Tuning a nanobody against a stress-response A/B barrel protein

The target, a stress-response A/B barrel domain-containing protein: MSGPIRHIVMWRLRGETPDERAAARSKVKTLFEGLRGRIDGLTHIEVGVDVSDVDYACDVVLFSEFTDHAALAAYATHPEHLRVREALGDLRIGRFQVDYPIKETGA

The starting nanobody (VHH): EVQLVESGGGVVQPGGSLRLSCVASRIIFRNDFMAWYRQTPGNQRDWLATIASNGGTLYADSVKGRFTVSRDNAKNTVYLQMNSLRPEDTALYYCRDDDRGYWGQGTLVTVSS

Co-folded model of the target and the binder:
Amino acid sequence: MSGPIRHIVMWRLRGETPDERAAARSKVKTLFEGLRGRIDGLTHIEVGVDVSDVDYACDVVLFSEFTDHAALAAYATHPEHLRVREALGDLRIGRFQVDYPIKETGA
Amino acid sequence: EVQLVESGGGVVQPGGSLRLSCVASRIIFRNDFMAWYRQTPGNQRDWLATIASNGGTLYADSVKGRFTVSRDNAKNTVYLQMNSLRPEDTALYYCRDDDRGYWGQGTLVTVSS
Repeated sequence: MSGPIRHIVMWRLRGETPDERAAARSKVKTLFEGLRGRIDGLTHIEVGVDVSDVDYACDVVLFSEFTDHAALAAYATHPEHLRVREALGDLRIGRFQVDYPIKETGA
Repeated sequence: EVQLVESGGGVVQPGGSLRLSCVASRIIFRNDFMAWYRQTPGNQRDWLATIASNGGTLYADSVKGRFTVSRDNAKNTVYLQMNSLRPEDTALYYCRDDDRGYWGQGTLVTVSS
């Protein structure tokens, strides 16, 4: 696939107390947003933290955009991203994901 | 239910080798990072090795050069080859799907003379 792609991942995070959950949410946000400007082809990155607190909510959402599928594929194993994975360890305990092409700018 | 099932643990003498296997049911993990951990009584789980979706590997210093992680995506299986085993390698060994957050039940490795 040759066009821009949006990569959206929601995670549930480990934490037994509210303070542990808040710390986990902040850590994911800090680490992933720290990738901004460090990965070729990563054109947008932000992490949202859930405020709904319903029992079916995930803790955080990664909202990211890449120039194309090749950039997204390279991101998966990029050394800066691997450092984020190492720092997070086993903190992420559930994952839901949608990747989709960005076609708003037409042909 | 998704299950990760480790096997291959047992009793081995110092200097020996074991190969652990981890097979998944109800998911196909070919696109996932998979990892091995171990745990001794009274301690938290220690990370040992990770194998990336593209086959790249990373090891903790304590096992580098002695342990090798590999995957066979056709069999939905991850392996941990453990060589030159030492008494301090005695632990319960866990497989984890690092993308989905699932743990196996663990397989016991005992290294003793």

The site spans the target's helical residues A76, T77, L82, R83, R85 and E86, loop residues G89, D90 and R92, and strand residues I93, G94 and R95. Numbering runs sequentially along each chain rather than following an antibody scheme. All structures and binding effects here are inferred by computation, not observed.

At the start, the nanobody's F33 (CDR1) rests against target L82 and R85, and its N54 (CDR2) hydrogen-bonds to T77. In CDR3, R96 hydrogen-bonds to the target backbone at D90 and R92, while D99 forms salt bridges with R85 and R95. Framework W103 lies against target D90. Every substitution is in the nanobody, and each mutant is built on and compared with the reference, meaning the best design so far.

Mutant 1. L to F at position 58, and D to E at position 99. According to the prediction, this mutant binds far worse than the reference. L58, in CDR2, only grazes target E86, whereas D99 pairs with R85 and R95. Glutamate keeps the charge but adds length, and phenylalanine adds bulk. No reliable pose emerges to show which matters.

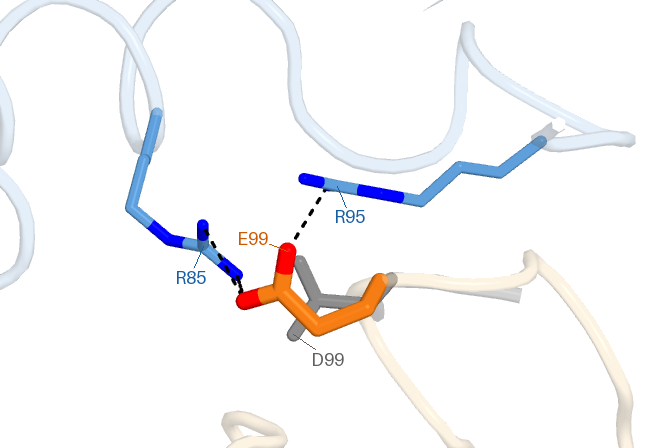
D to E at position 99 near target R85 and R95, with the old side chain gray, the new one orange and target residues blue. Here and below, any dashes link polar atoms that lie close in one sampled model; the text counts only contacts that most of the models share.

Mutant 2. N to K at position 54, and R to V at position 100. With these, the complex is predicted to form far less readily. Long, positive lysine replaces the hydrogen-bond partner of target T77, and R100, in CDR3, only brushes the target strand. The mutant cannot be placed reliably, so the cause stays open.

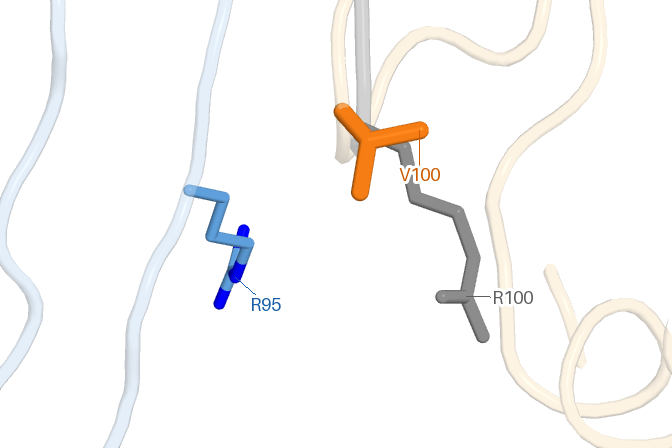
R to V at position 100 near target R95, overlaid on the earlier pose.

Mutant 3. F to V at position 33, and G to L at position 101. The modelled mutant associates more readily than the reference. V33 keeps the contacts with target L82 and R85. In CDR3, where glycine hardly reaches the target, L101 lies along R92, I93, G94 and R95. The nanobody's W47 gains contact with E86, and its A52 with T77 and L82, although R96 loses D90 and D99 sits less snugly on R95. Leucine probably covers open strand surface while the smaller valine lets its neighbours approach, but neither is tested alone. This mutant becomes the reference.

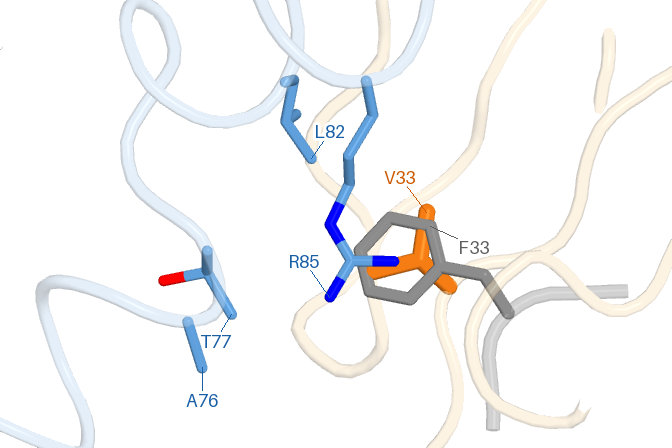
F to V at position 33, with target A76, T77, L82 and R85.

Mutant 4. L to I at position 58, and L to E at position 101. Our model suggests that this pair severely hinders recognition. In the reference, L58 now rests on target L82 and R83, and L101 covers the strand. Isoleucine branches closer to the backbone, and glutamate puts charge into a nonpolar contact. Either could hurt, but there is no dependable pose to inspect.

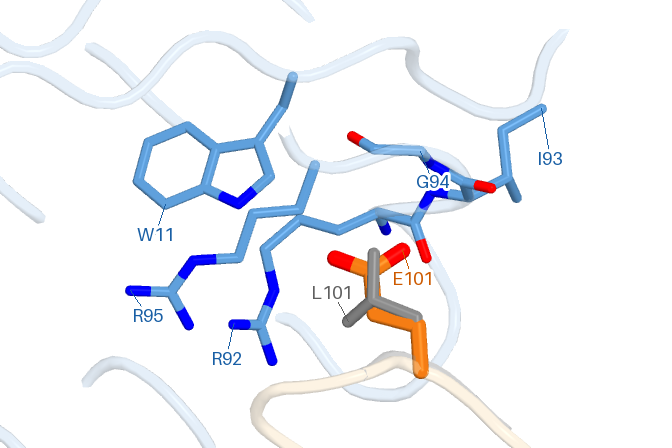
L to E at position 101 near target R92 to R95, overlaid on the earlier pose.

Mutant 5. R to E at position 96, and D to S at position 99. Predicted binding is far weaker than the reference's. R96 sits near the like-charged target R92, so reversing its charge looks attractive, but serine cannot make D99's salt bridges to R85 and R95. No convincing pose is found.

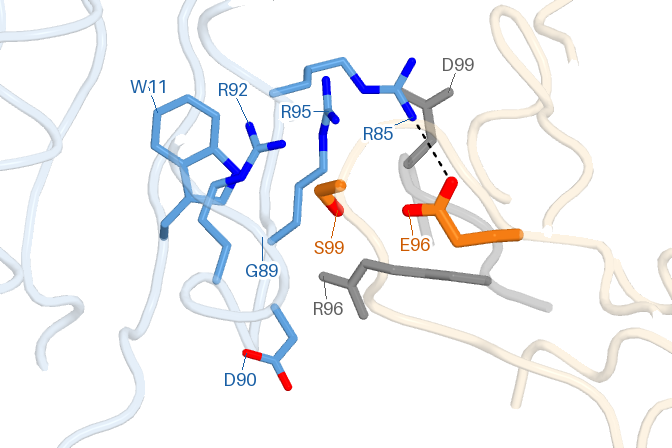
R to E at position 96 and D to S at position 99, with target R85, D90, R92 and R95.

Mutant 6. R to F at position 96, and D to S at position 99. Upon these substitutions, the complex is expected to form far less readily. F96 removes the like-charge pairing but scarcely meets target R92, and S99 has only a backbone hydrogen bond with R95. The lost salt bridges are a likely culprit here and in mutant 5.

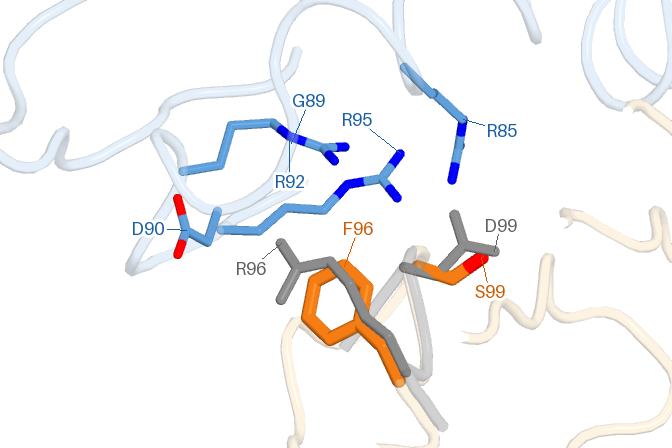
R to F at position 96 and D to S at position 99, with target R85, D90, R92 and R95.

Mutant 7. D to R at position 98, and L to Y at position 101. This mutant is predicted to associate far less readily. In the reference, CDR3's D98 forms salt bridges with target R85 and R92, plus a backbone hydrogen bond with R85. Arginine would face its own charge there, and tyrosine may crowd the strand, though no trustworthy pose confirms either idea.

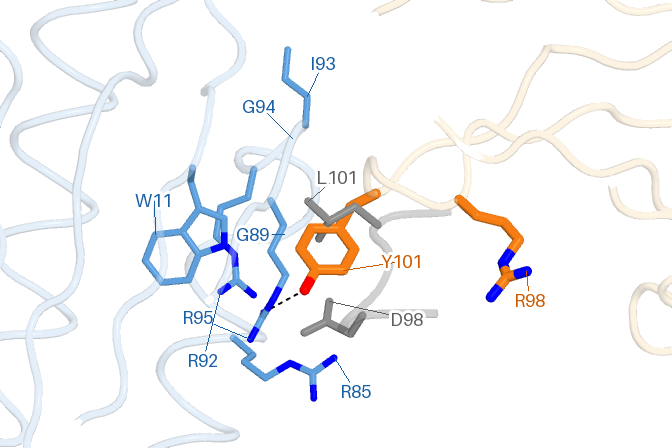
D to R at position 98 and L to Y at position 101, with target R85 and R92 to R95.

Mutant 8. N to G at position 54, and D to E at position 98. The model suggests that recognition suffers badly. Glycine removes the side chain that meets target T77, and glutamate lengthens the acid that pairs with R85 and R92. Without a settled pose, the blame cannot be divided.

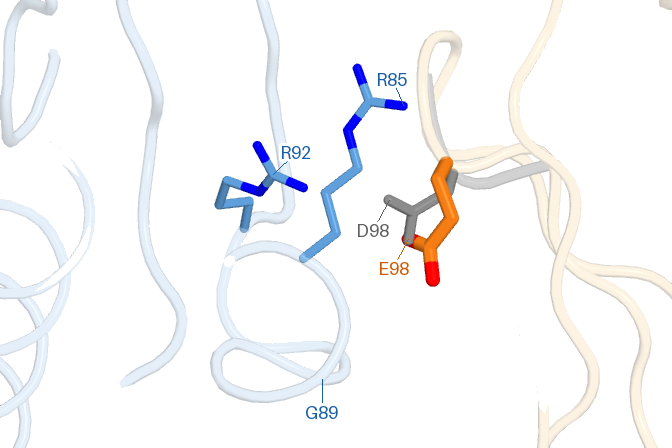
D to E at position 98, with target R85, G89 and R92.

Mutant 9. A to V at position 52, and L to Q at position 101. By the prediction, this mutant binds far worse. V52 still touches target T77 and L82, but Q101 covers only R92 and I93, leaving G94 and R95. The nanobody's R96 regains D90, while V33 loses L82 and L58 loses R83. Polar glutamine may suit the strand poorly, or the larger valine may push the helix away.

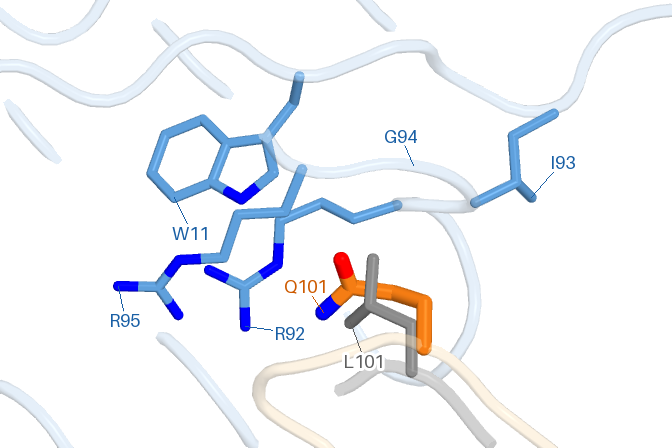
L to Q at position 101, with target W11 and R92 to R95.

Mutant 10. D to E at position 98, and D to Q at position 99. The modelled complex forms far less readily. E98 merely leans on target R85 and Q99 on R95, with their salt bridges gone. The nanobody's V33 and W47 also lose their hold on the helix. Since E98 is still acidic, geometry seems to matter as well as charge.

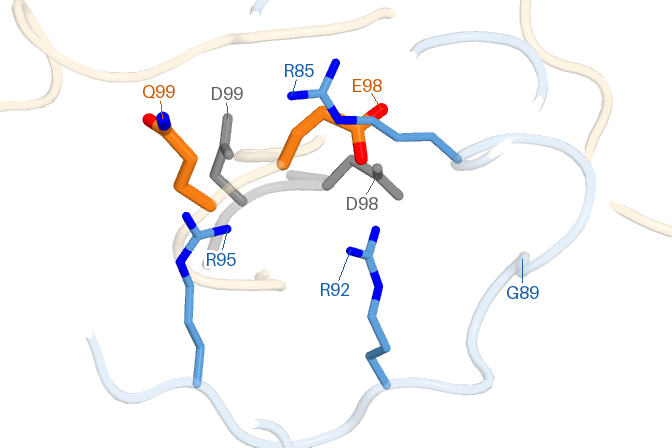
D to E at position 98 and D to Q at position 99, with target R85, R92 and R95.

Mutant 11. N to T at position 54, and D to N at position 99. This mutant is expected to associate less readily, though the drop is milder than the earlier ones. T54 touches target T77 without the hydrogen bond, and N99 trades the salt bridges for a hydrogen bond to R85. Keeping aspartate's shape may soften the loss of charge.

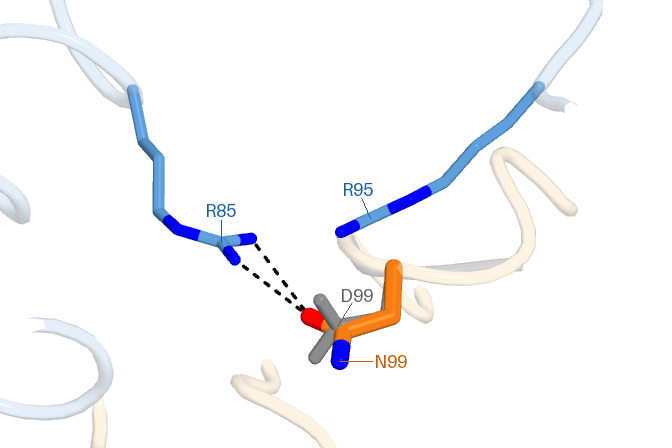
D to N at position 99, with target R85 and R95.

Mutant 12. D to E at position 98, and D to W at position 99. Our model suggests a severe loss of recognition. Both aspartates facing target R85, R92 and R95 are replaced, one by a bulky neutral ring. No credible pose results, plausibly because the charge pairing is disrupted.

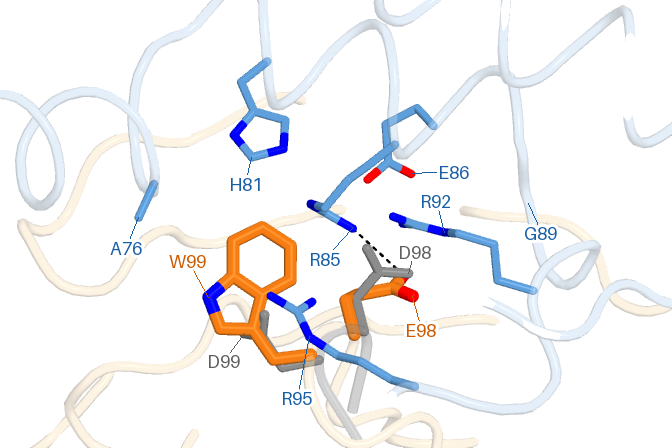
D to E at position 98 and D to W at position 99, with target R85, E86, R92 and R95.

Mutant 13. L to P at position 58, and L to W at position 101. The prediction has this mutant binding far worse. The leucines serve target L82 and R83 on one side and the strand on the other. Proline could distort the nanobody's backbone and tryptophan may be too large, but the pose is too uncertain to tell.

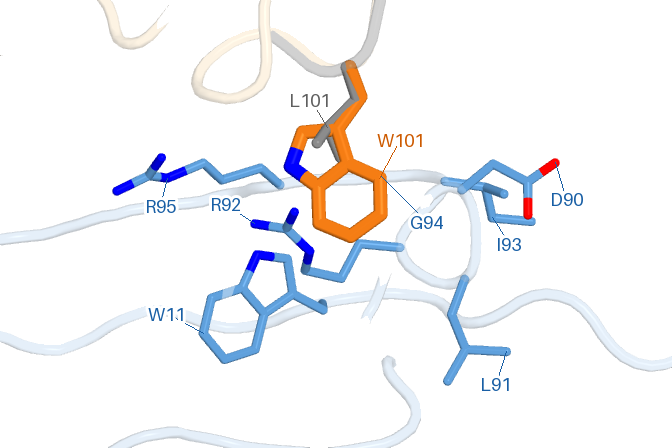
L to W at position 101 near target D90 to R95, overlaid on the earlier pose.

Mutant 14. R to S at position 96, and L to I at position 101. With this pair, the complex is computed to form far less readily. S96 makes no lasting contact, and I101 keeps target R92 to G94 but not R95. The pose shifts: the nanobody's V33 leaves L82 and R85, W47 moves from E86 to L82, D98 pairs with R95, and D99 hydrogen-bonds to W11. The new contacts apparently cannot replace the old arrangement.

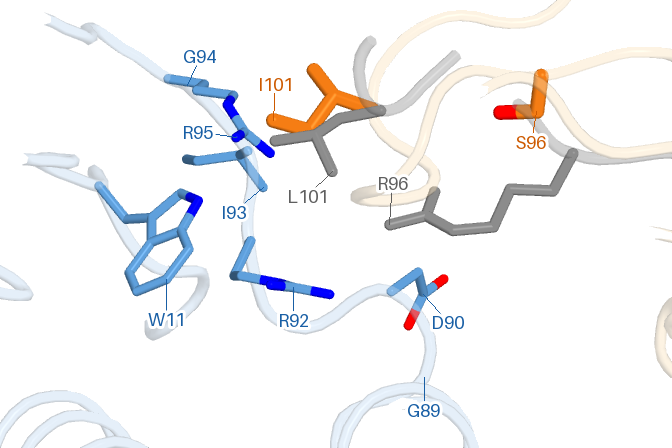
R to S at position 96 and L to I at position 101, with target W11, D90 and R92 to R95.

Mutant 15. T to A at position 50, and R to K at position 96. The predicted association is stronger than the reference's. T50, in CDR2, only skims target L82, and A50 has no steady contact. K96 remains near the like-charged R92 but hydrogen-bonds to the G89 backbone. Framework Y37 now does so too, and L58 adds contact with E86. Lysine may fit the loop better, or alanine may make room for closer seating. Both are carried into the new reference.

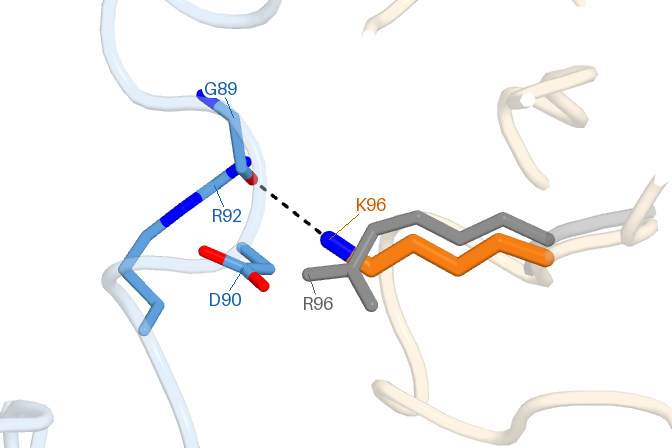
R to K at position 96, with target G89, D90 and R92.

Mutant 16. V to F at position 33, and L to A at position 58. The model suggests that recognition is greatly impaired. F33 touches target L82 and R85 as valine does, but A58 hardly reaches L82 and gives up R83 and E86. The nanobody's A52 also loses L82, and D98 loosens against R85. Lost leucine packing is a plausible cause, though the restored ring may contribute.

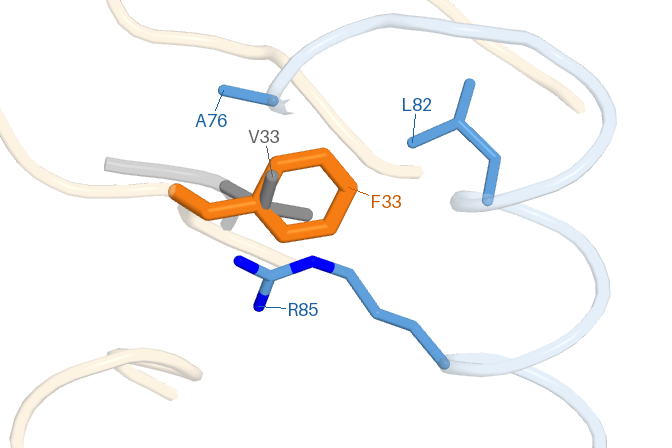
V to F at position 33, with target A76, L82 and R85.

Mutant 17. N to Y at position 54, and D to E at position 99. According to the prediction, binding is far worse. E99 keeps the salt bridges to target R85 and R95, but Y54 loses T77. The nanobody's Y37, A52 and L58 also lose G89, L82 and E86, respectively. Preserving the charge pairing at 99 is evidently not enough.

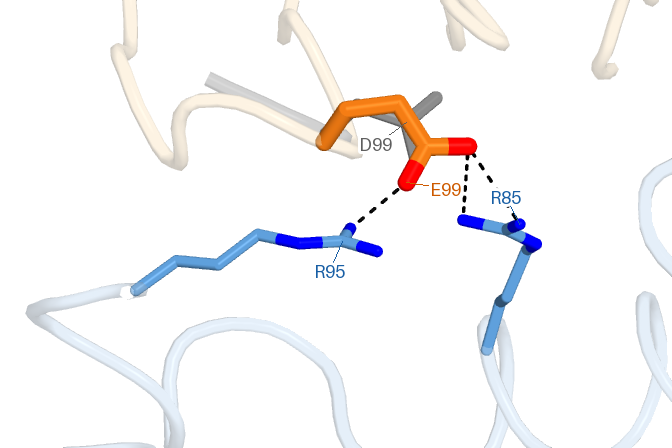
D to E at position 99, with target R85 and R95.

Mutant 18. L to Y at position 58, and D to Y at position 99. The complex is predicted to form far less readily. Y58 leaves target R83 and E86, hydrogen-bonds to T77's side chain and backbone, and touches P79 and L82. Meanwhile N54 loses its own bond to T77, and V33 and A52 lose L82. Y99 lies against R85 and R95 without salt bridges. The rings seem to displace better interactions than they add.

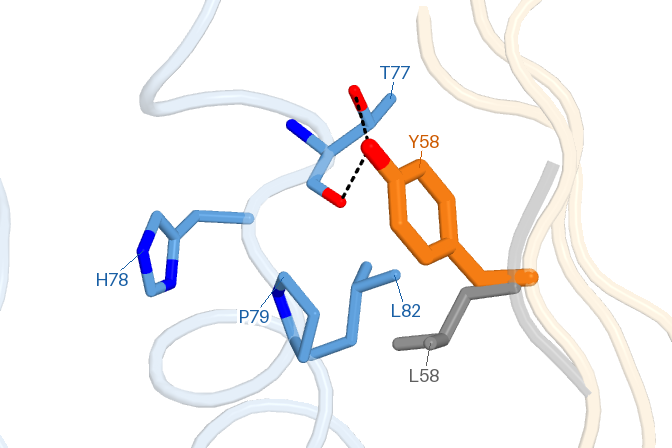
L to Y at position 58 near target T77, H78, P79 and L82, with the old binder overlaid on the new pose.

The best design overall is mutant 15, predicted to bind far better than the start. It carries F to V at position 33, T to A at position 50, R to K at position 96 and G to L at position 101.

Its sequence: EVQLVESGGGVVQPGGSLRLSCVASRIIFRNDVMAWYRQTPGNQRDWLAAIASNGGTLYADSVKGRFTVSRDNAKNTVYLQMNSLRPEDTALYYCKDDDRLYWGQGTLVTVSS

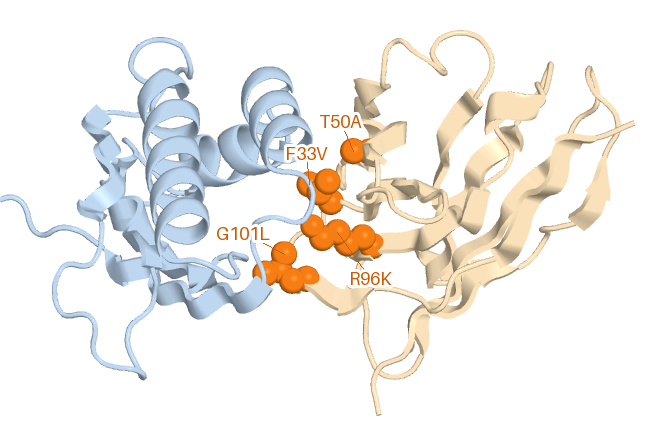
The final complex, with the target pale blue, the nanobody pale orange and the side chains that differ from the start as orange spheres.

So what does this target want? Substitutions always come in pairs, so preferences at single positions are inferences. The predictions favor short acids, the nanobody's D98 and D99, facing target R85, R92 and R95. They favor modest nonpolar side chains, V33, A52 and L58, around target L82, with a small A50 nearby and N54 hydrogen-bonding to T77. L101 covers the target from R92 to G94, K96 and Y37 donate hydrogen bonds to the G89 backbone, and framework W47 and W103 rest on E86 and D90.

The predictions disfavor neutralizing, reversing or lengthening the aspartates, replacing N54, and swapping either leucine for a ring, a polar residue or even isoleucine. Removing the positive charge at position 96 never comes with a predicted gain, despite the nearby target R92.